Designing an antibody against an Immunity protein 40 domain

A leucine on a strand, followed by two glycines, offers a small nonpolar patch on the Immunity protein 40 domain-containing protein from Parachlamydiales. The site also takes in the protein's acidic tail, and the binder is an antibody Fv. Every structure and binding outcome here comes from computation, not from experiment.

The target sequence is: MIQSCIKKKILEKAVSLEKFGMNDLAWEKDAAVTLINSLMNDDIGILGGSVYKIDSNNFMPMYDNWSCNPDSKEVSKDFNFRSKTRALEYINKYPIYLDERILFSLVFTEDVD

The starting design is: VH: QVQLVQSGAEVKKPGSSVKVSCKASGGFFGFGRLSWVRQAPGQGLEWMGWIKISSGKTNYAQKFQGRVIITADESSNTAYMELNSLKSEDTAVYYCAKQDYEPGPNGRFQPLGALGIWGQGTMVTVSS VL: DIVLTQTPLSLPVSLGDQASISCRSSQSILNSFGTYNLHWYLQKPGQSPKLLIYKVSNRLSGVPDRFSGSGSGTDFTLKISRVEAEDLGVYFCSQKSKKYPITFGAGTKLELK

Modelled complex:
């Protein structure tokens, strides 16, 4: 019950990138971290993500990104954990400067719902 | 690149069972879901169910609930579909299929969201 | 279950013709990430389905640019600008919303007059 409410709340915090010409969702740092933590026990991995910057009237797509591909001999359980940990590390360490709006999109191994 | 190779054609009598295998080679077998899709002669495609390979969790289409068993063995890169209480209407080609990926920015794998990796199909004929 | 209705079921053409195939869903297939998981396949006799276009409009690598996909909401279209002999076969649309089952249209047979 509480877990389903958390996923709904996280999706409500998503920023649609449609108005910037992109068919994607993105989250601010705290929402992105909350989303990833809510999936930690789920059988899903994170292949990487993109960083977007909104600066006054400018949208800066592909401002930055990261990737995490599985190793050829890596089992999915280990990859799912490693890739979510990598994403958390990247997002938590990402510098966000004064009055800067930074958004993170995530590339999952399959759809999250 | 992932390739899916299925077991050979089978001829079965009504009331019996069939078990089709699907062996993967190349990366990513253990990630995501593997689906089974069938196609009766001259008919369209019908999704039967999936297995989430890492956990063994399954989801079956309502039509097949109670008759289909999907399993996987991650160590051998093989999935199985067993269909019980066979009827003549179950005569079809049975496919295993997985989501495909393409290279994205910085070599990151990008999932397509579509079943792009298909086995060659296994003909199962149910006749008396 | 989401029903996909393809029209026409049979499409006779001459080589070099334009072709247009419609796929209409029984309800919106917009997922919670703001995308449509609506895909197009070509199946030739004795072969597995082959993916042509994923997520409405993205051509798979190696698919000729004479194929294009479009649509939103419930209405989706595959177009072939100049039909070639290798394009003959049965076209299926499919959807994978956030909820199963995956469903397919009944198919459109592209065939010579």
């Amino acid at each position: 019950m509480i877990q389903s409410c958390i996923k709904k709340k996280i999706l409500e915090k998503a920023v649609s990138l449609e108005k910037f010409g992109m068919n994607d969702l993105a989250w601010e740092k705290d929402a992105a971290v909350t989303l990833i933590n809510s999936l930690m026990n789920d059988d899903i991995g994170i292949l990487g993500g993109s960083v977007y910057k909104i600066d006054s009237n400018n949208f800066m797509p592909m401002y930055d990104n990261w990737s995490c591909n599985p190793d050829s001999k890596e089992v999915s359980k280990d990859f799912n954990f490693r890739s979510k940990t990598r994403a958390l590390e990247y997002i938590n360490k990402y510098p966000i400067y004064l009055d800067e709006r930074i958004l993170f999109s995530l590339v999952f191994t399959e759809d999250v719902d | 690149q992932v390739q899916l190779v299925q077991s050979g054609a089978e001829v079965k009598k009504p009331g019996s069972s069939v078990k089709v295998s699907c062996k993967a080679s190349g990366g990513f077998f253990g990630f995501g879901r593997l689906s089974w899709v069938r196609q009766a002669p001259g008919q369209g495609l019908e999704w039967m169910g999936w297995i989430k390979i890492s956990s063994g969790k399954t989801n079956y289409a309502q039509k097949f609930q109670g008759r289909v068993i999907i399993t996987a063995d991650e160590s051998s890169n093989t999935a199985y579909m067993e269909l019980n209480s066979l009827k003549s209407e179950d005569t079809a080609v049975y496919y295993c299929a997985k989501q495909d990926y393409e290279p994205g920015p910085n070599g990151r794998f990008q999932p397509l969201g579509a079943l792009g990796i298909w086995g060659q199909g296994t003909m199962v004929t149910v006749s008396s | 279950d989401i029903v996909l209705t393809q029209t026409p079921l049979s499409l006779p053409v001459s080589l070099g013709d334009q072709a247009s195939i419609s796929c209409r869903s029984s309800q919106s297939i917009l997922n919670s990430f703001g995308t449509y998981n609506l895909h197009w396949y070509l199946q030739k006799p004795g072969q597995s389905p082959k993916l042509l276009i994923y997520k409405v409009s993205n051509r798979l690598s190696g698919v000729p640019d004479r194929f294009s996909g479009s649509g939103s909401g419930t209405d989706f279209t595959l177009k072939i600008s100049r039909v070639e002999a290798e394009d003959l076969g049965v076209y299926f649309c499919s959807q994978k919303s956030k909820k199963y089952p995956i469903t397919f249209g009944a198919g459109t047979k592209l065939e010579l007059k």

Numbering is sequential along each chain. H: and L: mark the binder's heavy and light chains, and target residues have no prefix. That leucine, L47, starts out under CDR-H3, while E110 and D111 in the tail pair with basic side chains.

What happens with H:F28I/H:G32N/H:R33N/H:P111Y? Predicted affinity decreases sharply. Beforehand, H:F28 rests on P70, H:G32 grazes E110, H:R33 forms a salt bridge with E110, and H:P111 covers L47 and V107. The mutant cannot be placed reliably on the target, so its contacts cannot single out a cause.

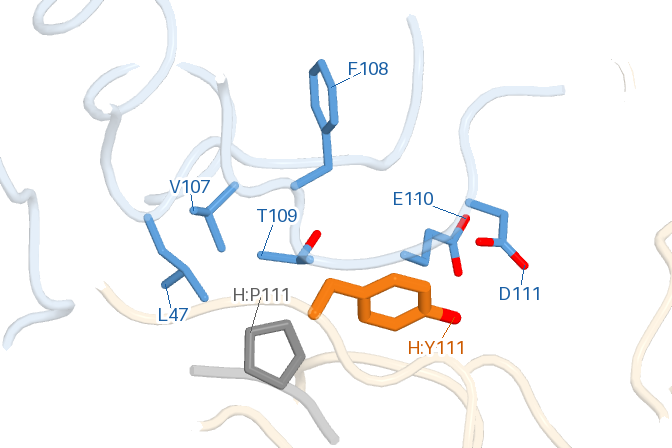
H:P111Y near L47 and V107, with the old side chain gray, the new one orange and target residues blue. The close-ups each come from a single predicted structure, whose polar contacts are dashed; some don't hold up in repeat predictions, and the text doesn't count them.

How does the starting design take H:F31N/H:F109L? The modelled interaction gets stronger, making this the running best. In CDR-H1, H:N31 hydrogen-bonds to T109, whereas the phenylalanine lay against P70, S76 and F79. H:L109 preserves the contacts with L47, N69 and P70. Either mutation could supply the gain.

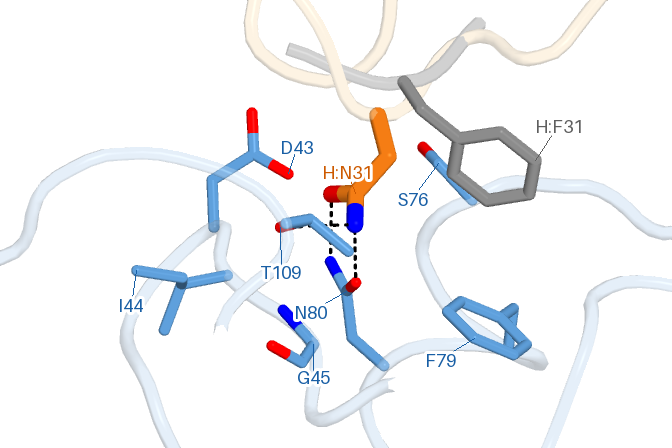
H:F31N with S76, F79 and T109.

What does H:G113L do in CDR-H3? It is inferior by the score. The glycine has no lasting contact, while leucine presses against E110. Covering a carboxylate with hydrocarbon may cost more than the packing returns.

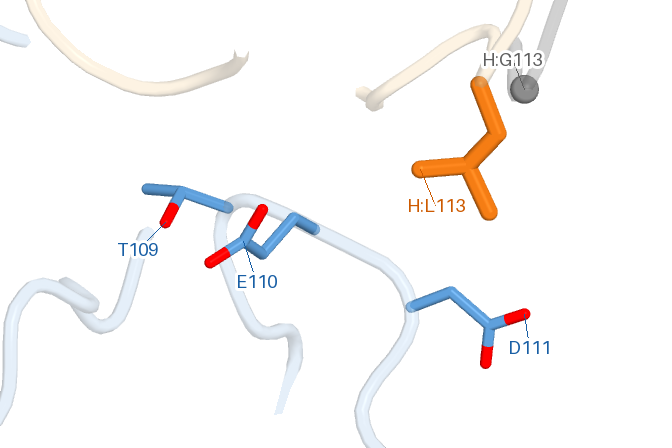
H:G113L beside T109, E110 and D111.

And H:R108I, in the same loop? Predicted affinity increases, and the mutation is kept. Arginine hydrogen-bonds to the backbone of G49 and W66. Isoleucine gives up those bonds, stays on L47, G48 and G49, and trades S67 for V107. Its neighbours also lose backbone bonds to N69, so a compact nonpolar side chain apparently suits this patch enough to offset the polar losses.

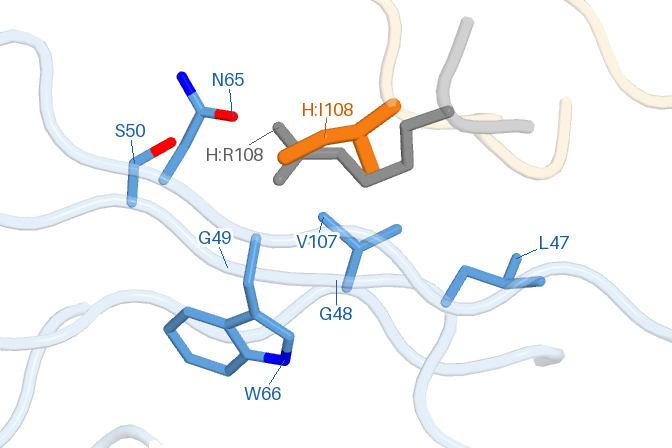
H:R108I with L47, G48, G49 and V107.

Where does H:F28Y/L:N37L lead? The modelled interaction gets weaker. H:Y28 bonds to the backbone of E74 and S76 but leaves F79. In CDR-L1, L:L37 replaces a hydrogen bond to D111 with plain packing. Depriving that acid of a partner is a plausible cost, though bonds from H:G30 to S76 and H:S54 to D43 also vanish.

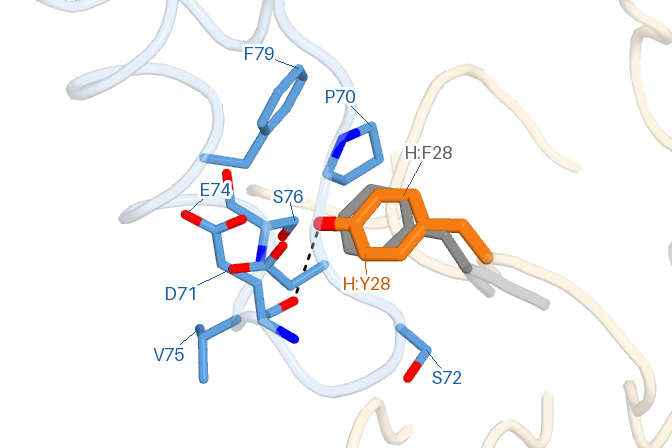
H:F28Y with P70, E74, S76 and F79.

Does L:Y100H in CDR-L3 matter? Predicted affinity is about unchanged, and the tyrosine stays. Neither ring makes a lasting contact with the target.

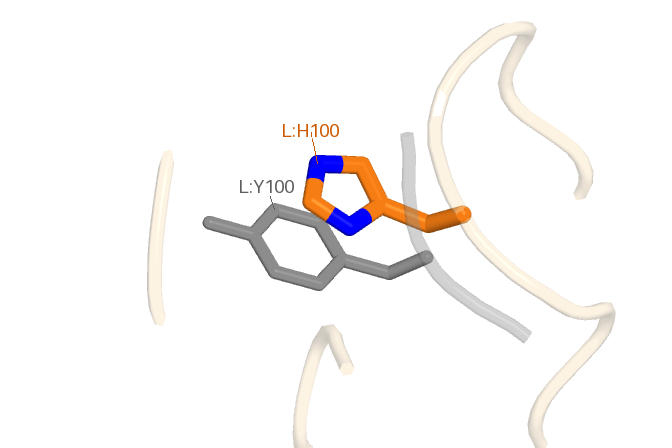
L:Y100H, with no target residue close enough to draw.

What about H:F28A/H:I108P? The pair is far inferior by the score, and no dependable complex emerges. Alanine removes the ring lying on P70, S76 and F79, while proline replaces the isoleucine on the L47 patch and constrains the backbone. Either loss could matter.

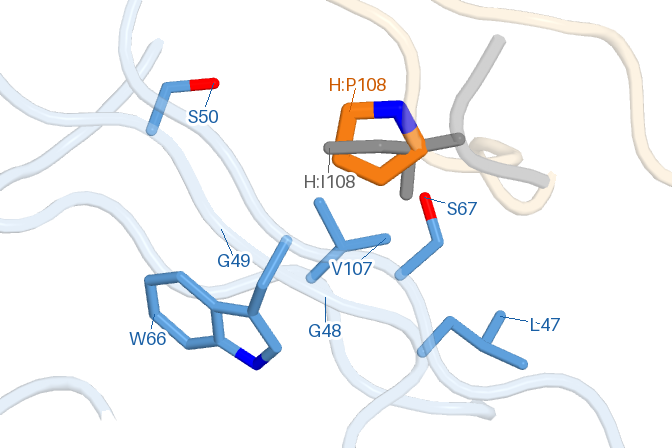
H:I108P near L47, G48, G49 and V107.

How does H:S55E/H:P111Q fare? The modelled interaction gets much weaker. In CDR-H2, H:S55 hydrogen-bonds to D43. Glutamate reaches that residue's backbone but brings like charges together. H:Q111 keeps the proline's contact with T109 and adds a bond to D111. Repulsion is a likely cost, although losing proline may also loosen CDR-H3.

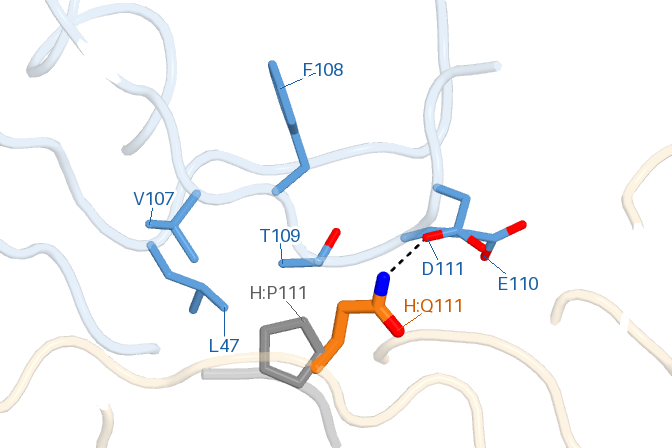
H:P111Q with T109, E110 and D111.

What follows from H:N31L/L:S32L/L:K98E/L:K99G? Predicted affinity increases, and all four enter the running best. H:L31 stays on T109. L:L32 exchanges serine's hydrogen bonds to D113 for packing against K7. L:E98 still touches D113 without lysine's bond to its backbone, and position L:99 has no steady contact either way. Elsewhere, H:K52 gains a salt bridge to D43, and H:F28 reaches S72 and E74. The credit cannot be divided among the mutations.

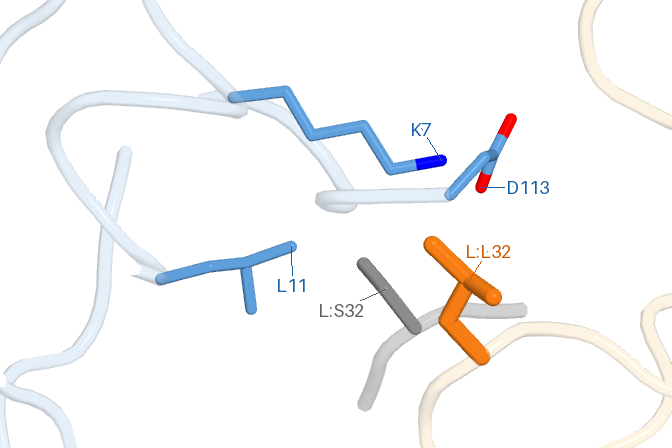
L:S32L with K7, L11 and D113.

What comes of H:F28Y/H:I108P/L:L32I/L:E98K? This design is inferior by the score. H:Y28 adds bonds to the backbone of E74 and S76, H:P108 trades G49 and V107 for S67, L:I32 moves from K7 to L11 and L25, and L:K98 remains on D113. Poorer coverage of the nonpolar patch may contribute, as may the loss of H:K52's bonds to D43.

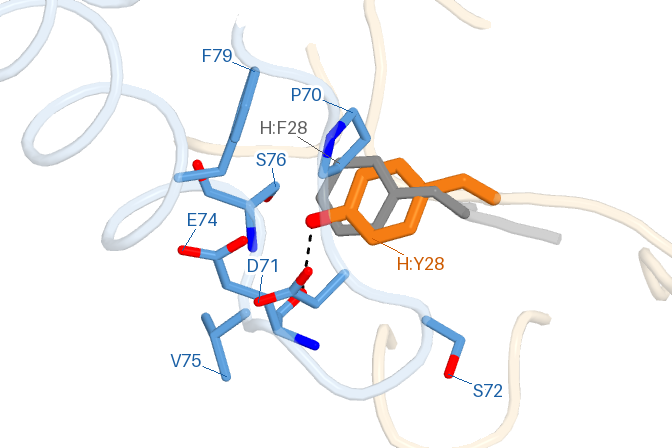
H:F28Y with P70, S72, E74 and S76.

And H:F28S/H:L109F/H:G116A/L:E98K? Predicted affinity decreases. H:S28 only brushes P70, where the ring spanned a whole stretch of the target, and H:F109 meets L47 more loosely than leucine does. H:A116, like the glycine, has no stable contact, while L:K98 regains its bond to the backbone of D113. The lost packing seems the likelier cause.

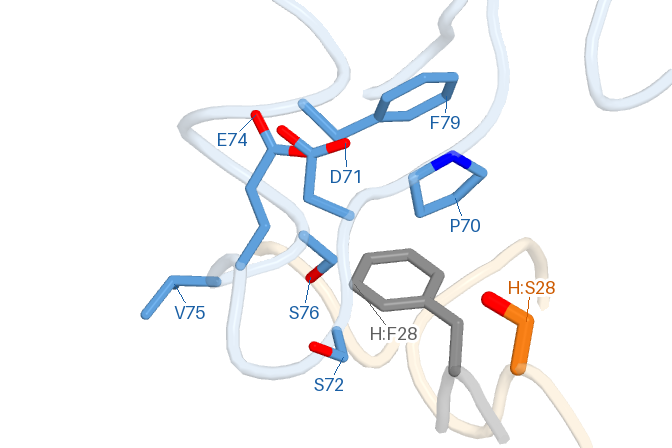
H:F28S near P70, S72, E74 and S76.

What is the effect of H:Y101N/L:E98Y? The modelled interaction weakens. In CDR-H3, H:Y101 lies on L47 and bonds to the backbone of T109, and the shorter asparagine does neither. L:Y98 touches D113 as glutamate does, so suspicion falls mainly on the heavy-chain mutation.

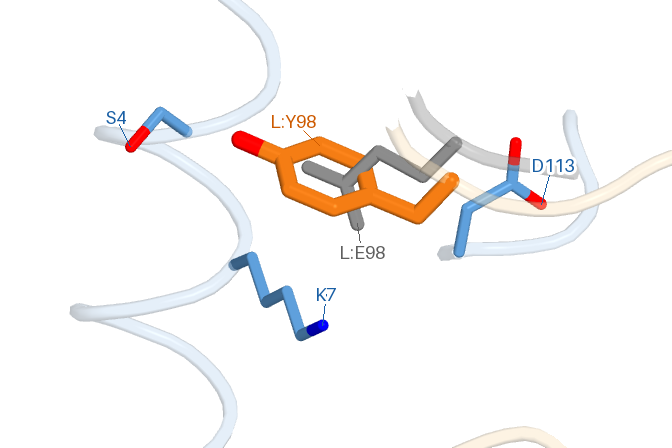
L:E98Y with S4, K7 and D113.

How about H:S54K/H:Y101L/H:N106D/L:F33K? Predicted affinity decreases steeply. H:K54 lies against D43, S76 and K77 without serine's hydrogen bond to D43, H:L101 scarcely reaches L47, and H:D106 loses the bond to S50. L:K33 finds a salt bridge with D24 but abandons the ring's contacts with L11, L25, V112 and D113. The new charge pair apparently cannot repay such widespread losses.

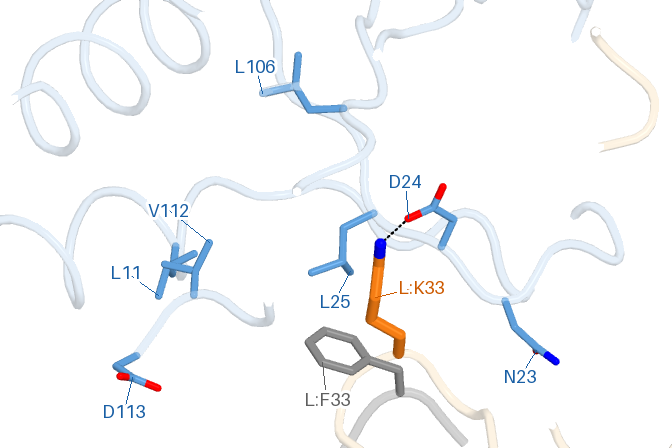
L:F33K with L11, D24, L25 and V112.

What does H:L109F do alone? It is inferior to the running best by the score. Leucine sits against L47, whereas phenylalanine merely skims L47, N69 and V107. The smaller, branched side chain probably fits better in this setting.

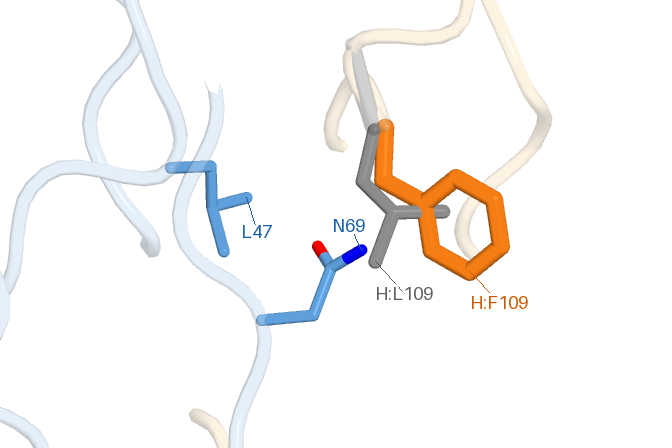
H:L109F beside L47 and N69.

Does L:Y100H behave differently now that its neighbours have changed? The two designs are again about level by the score, and the mutation is not kept. Neither residue settles against the target.

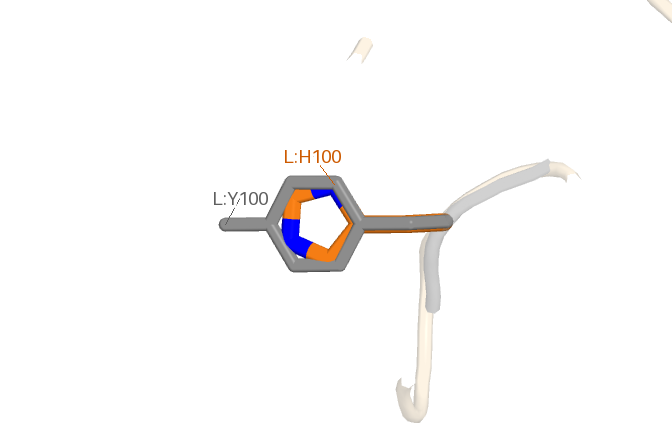
L:Y100H, with no target residue in drawing range.

And H:F28Y by itself? The modelled interaction holds about steady, so phenylalanine remains. Tyrosine keeps P70, S72 and E74 and bonds to the backbone of E74 and S76, perhaps only recouping the cost of taking its hydroxyl out of water. This suggests that the earlier setbacks involving H:F28Y came from the accompanying mutations.

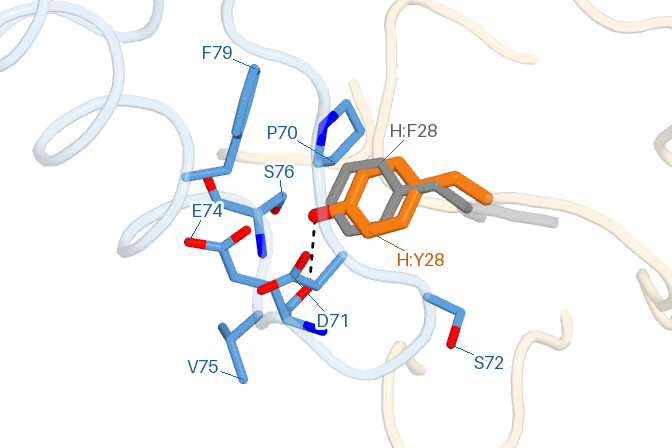
H:F28Y with P70, D71, S72, E74 and S76.

What does H:G113R/L:N37H bring? Predicted affinity decreases. Where glycine hardly meets D111, arginine forms a salt bridge with it and leans on E110. L:H37 grazes D111, much as asparagine does. Meanwhile H:K52 loses its bonds to D43. Since leucine at H:113 also fared worse, this position may need glycine's size or flexibility, though the histidine could share the blame.

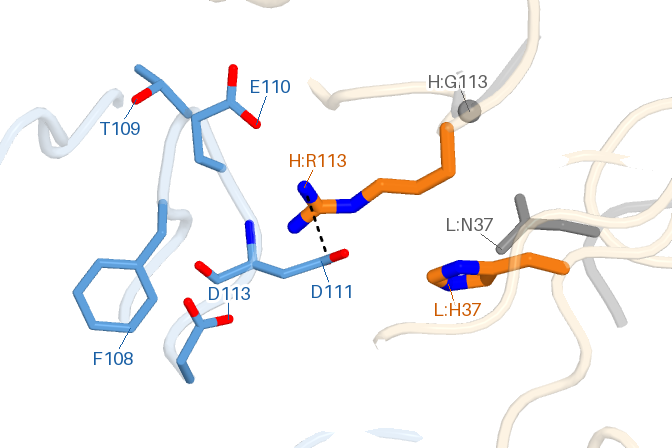
H:G113R/L:N37H with E110, D111 and D113.

The overall best carries H:F31L/H:R108I/H:F109L/L:S32L/L:K98E/L:K99G. It is far superior to the start by the score, and its interface is confidently predicted.

Its sequence is: VH: QVQLVQSGAEVKKPGSSVKVSCKASGGFFGLGRLSWVRQAPGQGLEWMGWIKISSGKTNYAQKFQGRVIITADESSNTAYMELNSLKSEDTAVYYCAKQDYEPGPNGILQPLGALGIWGQGTMVTVSS VL: DIVLTQTPLSLPVSLGDQASISCRSSQSILNLFGTYNLHWYLQKPGQSPKLLIYKVSNRLSGVPDRFSGSGSGTDFTLKISRVEAEDLGVYFCSQKSEGYPITFGAGTKLELK

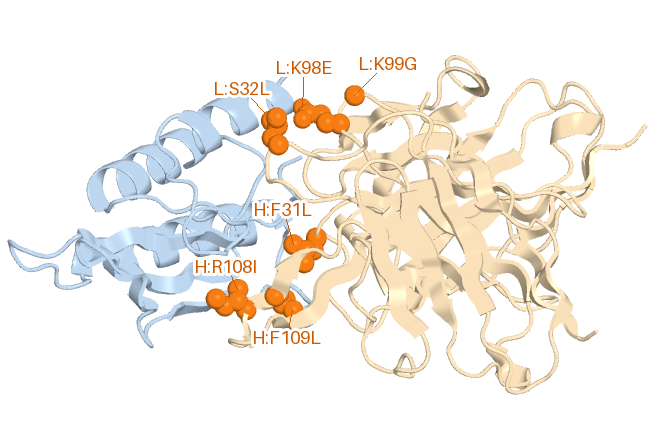
The whole final complex, with the target pale blue, the binder pale orange and side chains that differ from the start as orange spheres.

So what does this target want? Around L47, the predictions favor branched nonpolar side chains: isoleucine at H:108 and leucine at H:109, each supported by a single mutation. Against P70 and its loop they favor an aromatic ring at H:28, whether phenylalanine or tyrosine. Less directly, grouped mutations support tyrosine at H:101, spanning L47 and T109, and phenylalanine at L:33, on L11, L25 and V112.

Around the acids, the favored design keeps serines at H:54 and H:55 beside D43, with H:R33, H:K52 and L:K55 supplying salt bridges among D43, E110 and D111. The predictions argue against bulk at H:113 and, more tentatively, against an acid at H:55, proline at H:108 or replacing H:P111. An added hydrogen bond or salt bridge does not by itself ensure higher predicted affinity here.